The target was a DUF7673 domain-containing protein from Marinobacter, and the sequence studied may represent just one domain of it.

Target: MAARLAAQRMFIETELPVIRQRGQAALFRLLPVALSDTGQSSVVARFLLGLYNGKRFPMDMTELRRLDRALLVDCLAVLEMDHQPEMEIHLYVENGGTLFEELADRFQ

The site was largely helical. One stretch offered the nonpolar surfaces of Ala25, Phe28, Leu31 and Pro32, interspersed with the basic side chains of Arg22 and Arg29. Ala70 and Asp74 formed another part of the site, and Leu99 and Glu102 a third. The binder was an antibody Fv, its heavy and light chains each numbered sequentially from the first residue.

Starting Fv: VH: QVQLQESGPGLVKPSETLSLTCTVSGGSISGSRYYWTWIRQSPGKGLEWIGHIFNFRITLYNPSLKSRLTISIDTSKTQFSLKLSSVTAADTAIYYCVRATVRFYLDIWGQGTMVTVSS VL: DIQMTQSPSSLSASVGDRVTITCQASQDVYHRLNWYQQKPGKAPKLLIYDATKLHTGVPSRFSGSGSGTDFTFTISSLQPEDIATYFCQHSLGLPLAFGGGTKVEIK

All structures and all changes in binding described here came from computation, and none was checked by experiment. Each design was built from, and compared with, the best one so far, called the incumbent.

## Design 1: heavy 32 and 35

The first design combined heavy Ser32→Leu + Tyr35→Trp, both in CDR-H1. The serine had rested against target Ser36, while the tyrosine hydrogen-bonded to the backbone of target Phe28 and lay against Pro32. The pair was predicted to diminish binding greatly and was discarded. No reliable placement on the target emerged. Tryptophan could hardly have reproduced the tyrosine's hydrogen-bond geometry, but either enlargement might have caused crowding.

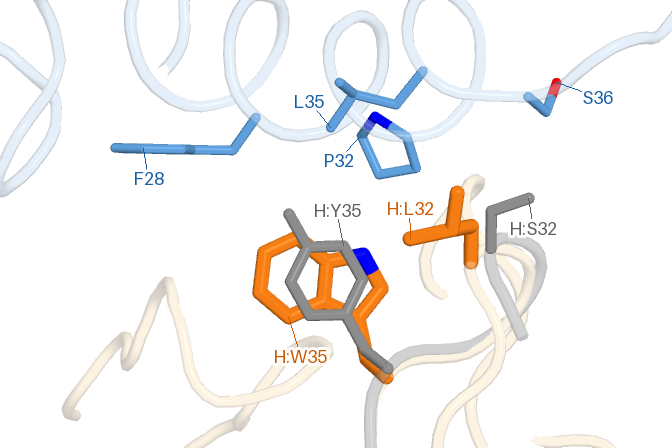
Heavy Tyr35→Trp + Ser32→Leu near target Phe28, Pro32 and Ser36, with old side chains gray, new ones orange and target residues blue. In every panel, a dashed line is a polar contact in that particular model; the description keeps to bonds found in a majority of the models.

## Design 2: heavy 54, 55 and 103, light 31

Heavy Phe54→Tyr + Asn55→Arg + Arg103→Gln were joined by light His31→Phe. Heavy Phe54 had covered target Pro32, and heavy Arg103 had formed a salt bridge with target Asp68; the other two had no lasting contacts. This design was predicted to bind more tightly and became the incumbent.

Heavy Tyr54 stayed on Pro32, heavy Arg55 found no steady partner, and heavy Gln103 only grazed target Arg29, Ala70, Leu71 and Asp74. Light Phe31 gained contact with Ala70. Added nonpolar burial, or removal of a positive charge near Arg29, may have outweighed the lost salt bridge, though no single mutation could be credited.

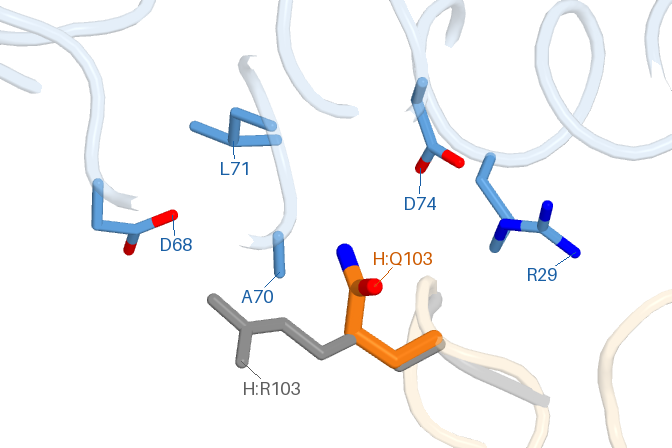
Heavy Arg103→Gln among target Arg29, Asp68, Ala70, Leu71 and Asp74.

## Design 3: heavy 54, light 31, 91 and 93

Heavy Tyr54→Asp accompanied light Phe31→Tyr + Ser91→Tyr + Gly93→Ala. The outgoing rings had touched target Pro32 and Ala70, respectively. Light Ser91 had made a backbone hydrogen bond to target Arg29, and light Gly93 had brushed Ala25. Predicted binding was far weaker, so the incumbent stood. With no dependable model of the complex, the cause remained open: a carboxylate beside proline and a bulky ring at light 91 were both plausible.

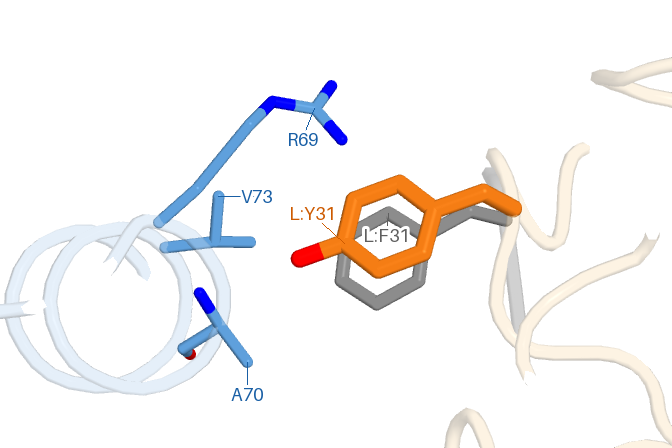
Light Phe31→Tyr, laid onto the earlier design's pose, beside target Arg69, Ala70 and Val73.

## Design 4: heavy 54 and 104

Heavy Tyr54→Phe + Phe104→Tyr removed a hydroxyl from the ring on target Pro32 and added one to the CDR-H3 ring lying against target Phe28 and Arg29. The exchange was predicted to diminish binding and was not kept. Heavy Phe54 still met Pro32. Heavy Tyr104 retained Arg29 and hydrogen-bonded to the backbone of target Ala25, but lost Phe28. The new bond may not have repaid the loss of aromatic packing and the cost of stripping water from a hydroxyl.

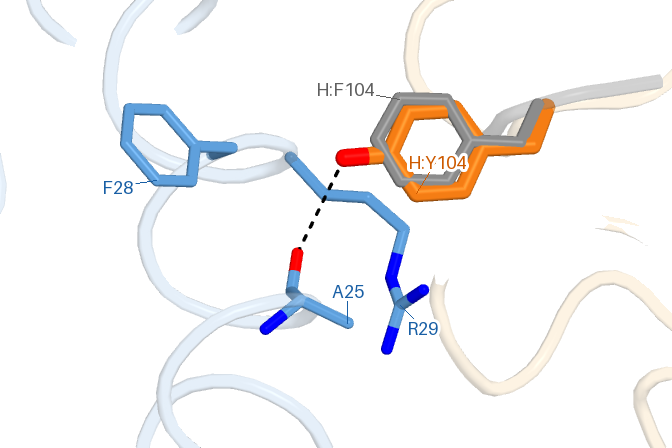
Heavy Phe104→Tyr with target Ala25, Phe28 and Arg29.

## Design 5: heavy 57, light 30

Heavy Arg57→Ala + light Tyr30→Lys replaced a salt bridge partner of target Glu102 and a hydrogen-bond partner of target Arg22. The resulting Fv was predicted to bind much more weakly and was dropped. The alanine barely reached target Val93, Glu94 and Leu99, while the lysine put a positive charge close to Arg22. Both lost attraction and new repulsion probably contributed, in unknown shares.

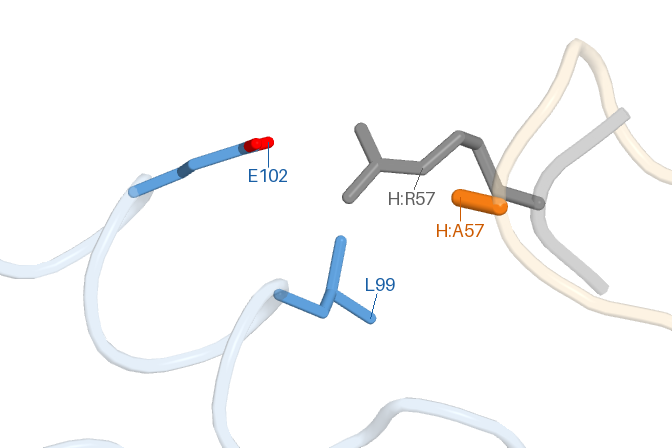
Heavy Arg57→Ala opposite target Leu99 and Glu102.

## Design 6: heavy 54

Heavy Tyr54→Phe, at the ring covering target Pro32, was now made alone. Predicted binding was essentially unchanged, and the incumbent kept its tyrosine. Phenylalanine preserved the proline contact, although light Tyr30 lost its hydrogen bond to target Arg22 elsewhere. The hydroxyl at heavy 54 thus seemed dispensable, which pointed to heavy Tyr104 as the likely liability in design 4.

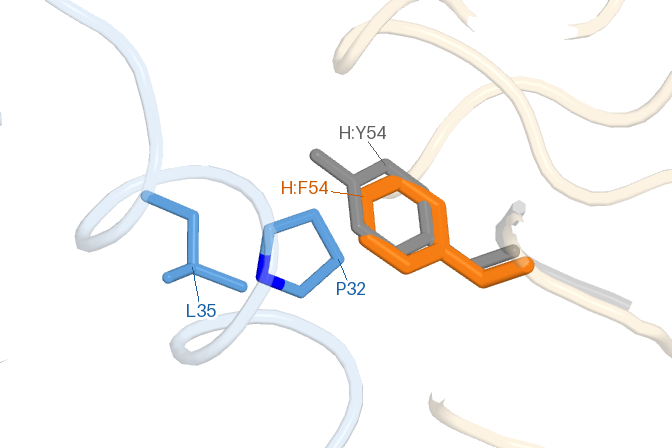
Heavy Tyr54→Phe beside target Pro32 and Leu35.

## Design 7: heavy 35 and 60

Heavy Tyr35→Val + Leu60→Gln altered two neighbors of target Phe28. The tyrosine had bonded to its backbone and touched both it and Pro32, and the leucine had leaned against it. These mutations were predicted to diminish binding sharply and were rejected. The Fv could not be placed with any certainty. Valine lacked the reach and hydroxyl of tyrosine, and glutamine was polar, so together they probably left Phe28 poorly covered.

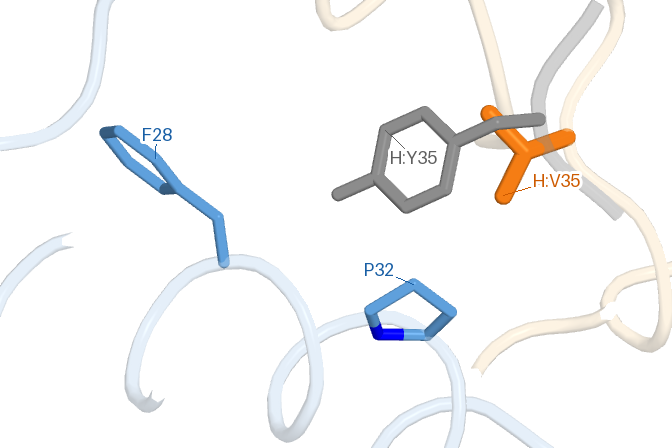
Heavy Tyr35→Val near target Phe28 and Pro32.

## Design 8: heavy 35 and 54, light 28 and 30

Heavy Tyr35→Arg + Tyr54→Asn came with light Asp28→Gly + Tyr30→Glu. Both heavy tyrosines had touched target Pro32, with Tyr35 also engaging Phe28. Both light residues had hydrogen-bonded to target Arg22, Asp28 through backbone. The design was predicted to bind far more weakly, leaving the incumbent in place. No trustworthy complex was obtained. Surrounding a nonpolar patch with charged and polar groups was a likely cost, inseparable here from the light-chain changes.

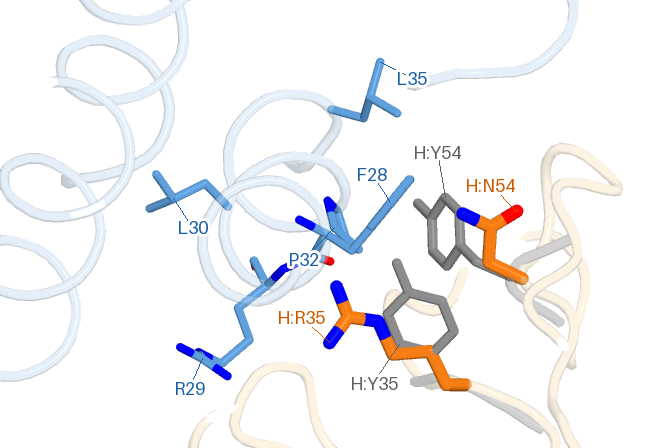
Heavy Tyr35→Arg + Tyr54→Asn, laid onto the earlier design's pose, around target Phe28, Arg29 and Pro32.

## Design 9: heavy 32

Heavy Ser32→Leu returned as a single mutation, at a serine that had no persistent target contact in the incumbent. It was predicted to diminish binding and was set aside. The leucine did reach target Ser36, but a small polar residue presumably offered little reward for a greasy side chain. The milder loss than in design 1 suggested that heavy Trp35 had added to the damage there, although the parent designs differed.

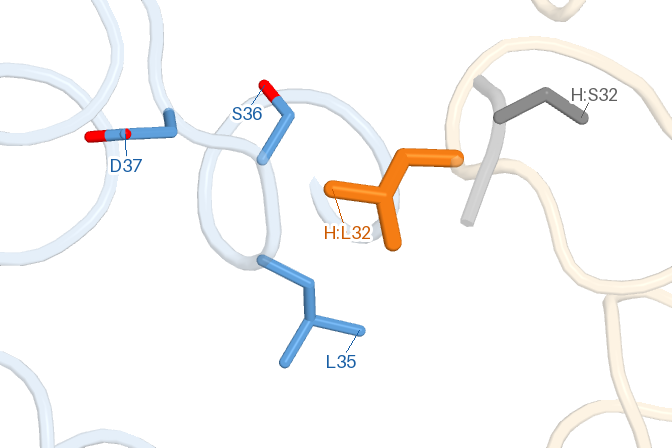
Heavy Ser32→Leu next to target Leu35, Ser36 and Asp37.

## Design 10: heavy 54, 60 and 104, light 94

Heavy Tyr54→Leu + Leu60→Phe + Phe104→Pro were combined with light Leu94→Tyr. Heavy Tyr54 had contacted target Pro32, heavy Leu60 and Phe104 had flanked Phe28, and Phe104 had also met Arg29. Light Leu94 had formed a backbone hydrogen bond with target Gln21. A large drop in binding was predicted, and nothing was carried forward. The binding geometry was unresolved. Proline, which removed a central ring and would constrain CDR-H3, was one suspect among several.

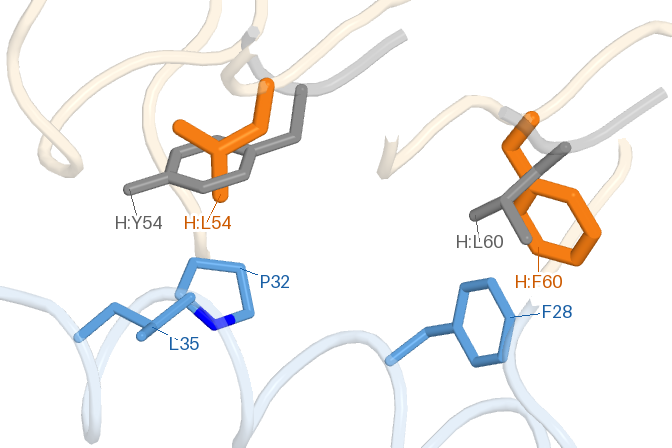
Heavy Tyr54→Leu + Leu60→Phe by target Phe28, Pro32 and Leu35.

## Design 11: heavy 58

Heavy Ile58→Glu introduced a charge where isoleucine had nestled against target Phe28 and Leu31. This mutation was predicted to diminish binding severely, and isoleucine was retained. The Fv shifted on the target: the glutamate now touched target Val93 and hydrogen-bonded to Asn95, while heavy Arg57 lost its salt bridge to Glu102. The hydrophobic patch apparently could not accommodate a carboxylate, and the disturbance spread to the neighboring ion pair.

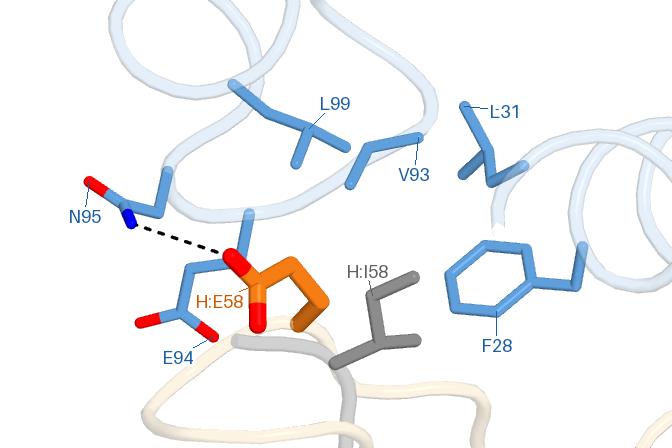
Heavy Ile58→Glu with target Phe28, Leu31, Val93, Asn95 and Leu99.

## Design 12: light 93

Light Gly93→Ser added a small side chain in CDR-L3, where glycine had only skimmed target Ala25. It was predicted to boost binding, and the design became the incumbent. The serine settled against target Gln21. It probably filled vacant space, and may also have made the loop less flexible.

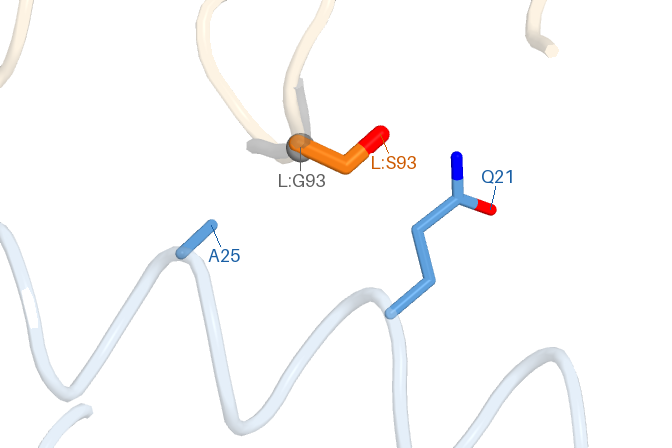
Light Gly93→Ser near target Gln21 and Ala25.

## Design 13: heavy 104, light 93

Heavy Phe104→Trp + light Ser93→Val enlarged the ring on target Phe28 and Arg29 and the residue beside target Gln21. The pair was predicted to bind more tightly and took over as incumbent. Tryptophan kept both partners and added target Ala25, while valine spanned Gln21, Arg22 and Ala25. Unlike tyrosine at heavy 104, the indole extended the contact without giving up Phe28. Fuller coverage of the helix was the likely benefit, though neither mutation was tested alone.

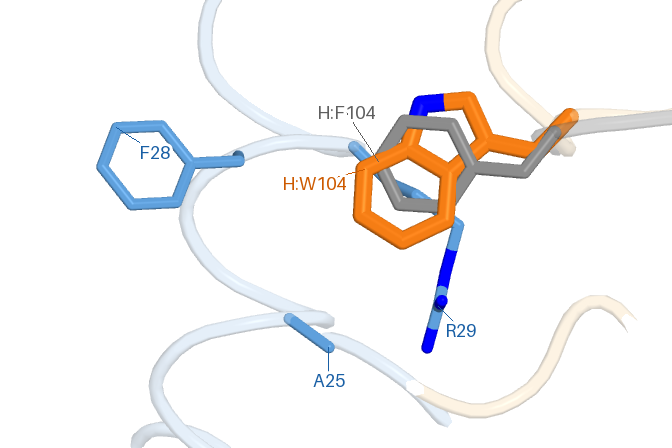
Heavy Phe104→Trp against target Ala25, Phe28 and Arg29.

## Design 14: heavy 60

Heavy Leu60→Val shortened a side chain that bordered target Phe28. Weaker binding was predicted, so the leucine stayed. Valine still touched Phe28, and the contacts alone did not explain the loss; a shorter, β-branched residue may simply have fitted the ring less snugly.

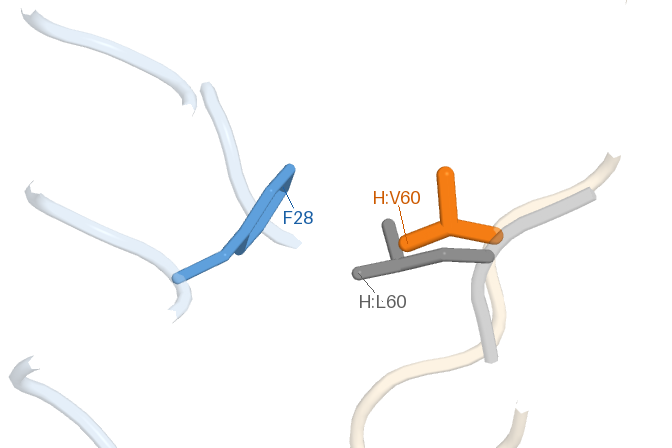
Heavy Leu60→Val beside target Phe28.

## Design 15: light 92

Light Leu92→Asp replaced a residue that lay along target Arg22 and made a backbone hydrogen bond to Arg29. It was predicted to leave binding about the same and was not adopted. Aspartate kept the backbone bond and formed a salt bridge with Arg22. The ion pair seemingly just compensated for the lost nonpolar contact and the desolvation of the charges.

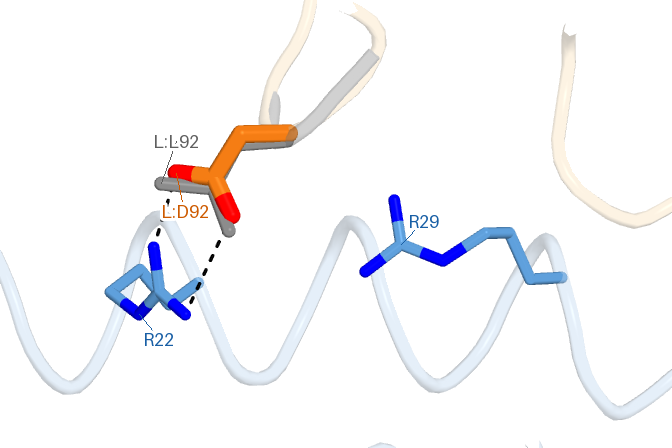
Light Leu92→Asp with target Arg22 and Arg29.

## Design 16: heavy 103

Heavy Gln103→Ile changed a residue in loose contact with target Arg29, Ala70, Leu71 and Asp74. The design was predicted to bind more weakly, and glutamine remained. Isoleucine grazed only Arg29, and contact with target Ser36 passed from heavy Arg33 to heavy Ser32. Such slight contacts gave no firm explanation, but a flexible polar side chain may have better suited this partly charged area.

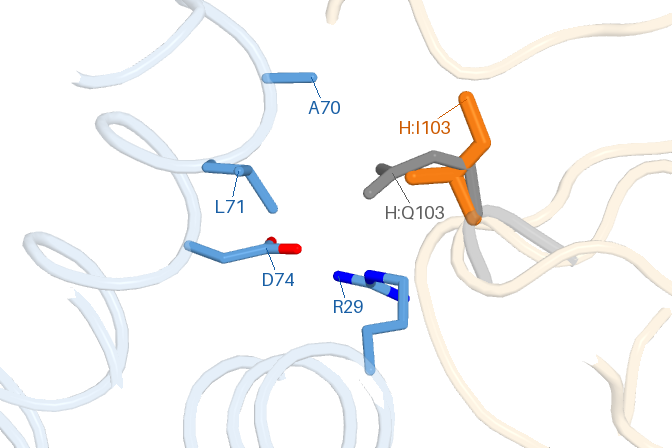
Heavy Gln103→Ile among target Arg29, Ala70, Leu71 and Asp74.

## Design 17: heavy 33 and 54

Heavy Arg33→Trp + Tyr54→Arg altered residues resting on target Ser36 and Pro32, respectively. The combination was predicted to diminish binding markedly, and the incumbent held. No credible arrangement of the complex was found. Loss of the ring over Pro32 was consistent with earlier designs, but the bulky tryptophan could also have been responsible.

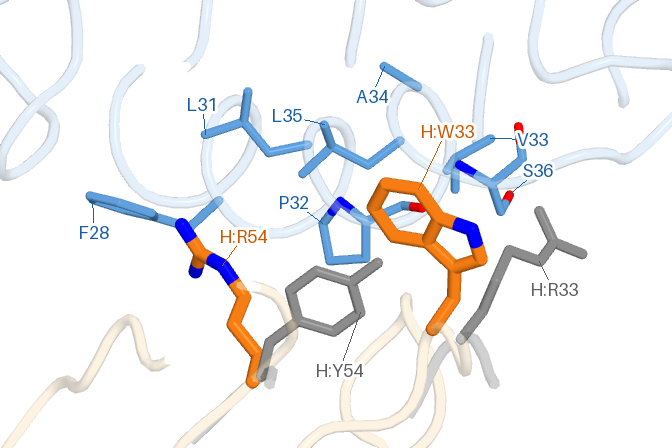
Heavy Arg33→Trp + Tyr54→Arg, laid onto the earlier design's pose, along target Pro32, Leu35 and Ser36.

## The resulting Fv

Design 13 was the best overall. It carried heavy Phe54→Tyr + Asn55→Arg + Arg103→Gln + Phe104→Trp and light His31→Phe + Gly93→Val. It was predicted to bind far more tightly than the starting Fv, with a confidently modelled interface.

Final Fv: VH: QVQLQESGPGLVKPSETLSLTCTVSGGSISGSRYYWTWIRQSPGKGLEWIGHIYRFRITLYNPSLKSRLTISIDTSKTQFSLKLSSVTAADTAIYYCVRATVQWYLDIWGQGTMVTVSS VL: DIQMTQSPSSLSASVGDRVTITCQASQDVYFRLNWYQQKPGKAPKLLIYDATKLHTGVPSRFSGSGSGTDFTFTISSLQPEDIATYFCQHSLVLPLAFGGGTKVEIK

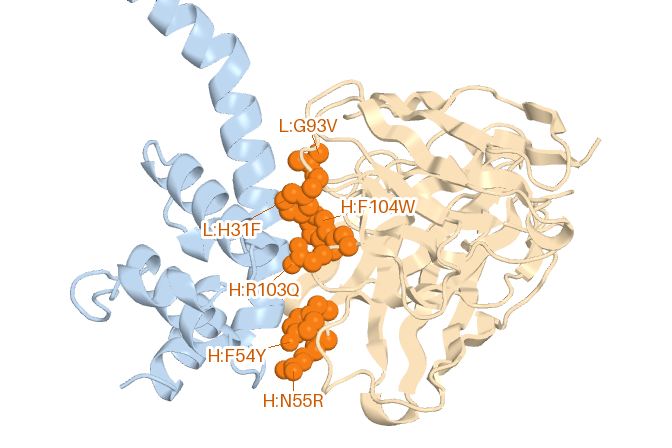
The whole final complex, with the target pale blue, the binder pale orange and side chains that differ from the start shown as orange spheres.

## What the target wanted

The predictions favored close nonpolar coverage of target Ala25, Phe28, Leu31 and Pro32. This came from isoleucine at heavy 58, leucine at heavy 60, tryptophan at heavy 104, either tyrosine or phenylalanine at heavy 54, and tyrosine at heavy 35, which also bonded to the Phe28 backbone. Light 93 preferred a small side chain to glycine, with valine in the best design, and light Phe31 covered target Ala70 and Val73.

Polar contacts framed this core. Heavy Arg57 paired with target Glu102, and light Arg32 with Asp74. Light Asp28 and Tyr30 hydrogen-bonded to Arg22, and light Ser91 and Leu92 made backbone bonds with Arg29. Heavy 103 did better with glutamine than with isoleucine.

The clearest things to avoid were a carboxylate at heavy 58, shortening heavy 60 to valine, leucine at heavy 32 and probably tyrosine at heavy 104. Replacing heavy Tyr35, removing the ring at heavy 54, losing heavy Arg57 or placing lysine near target Arg22 also accompanied large predicted losses, though only in combination with other mutations. On this surface, the predictions favored extending a snug fit over trading existing packing for a new hydrogen bond or salt bridge.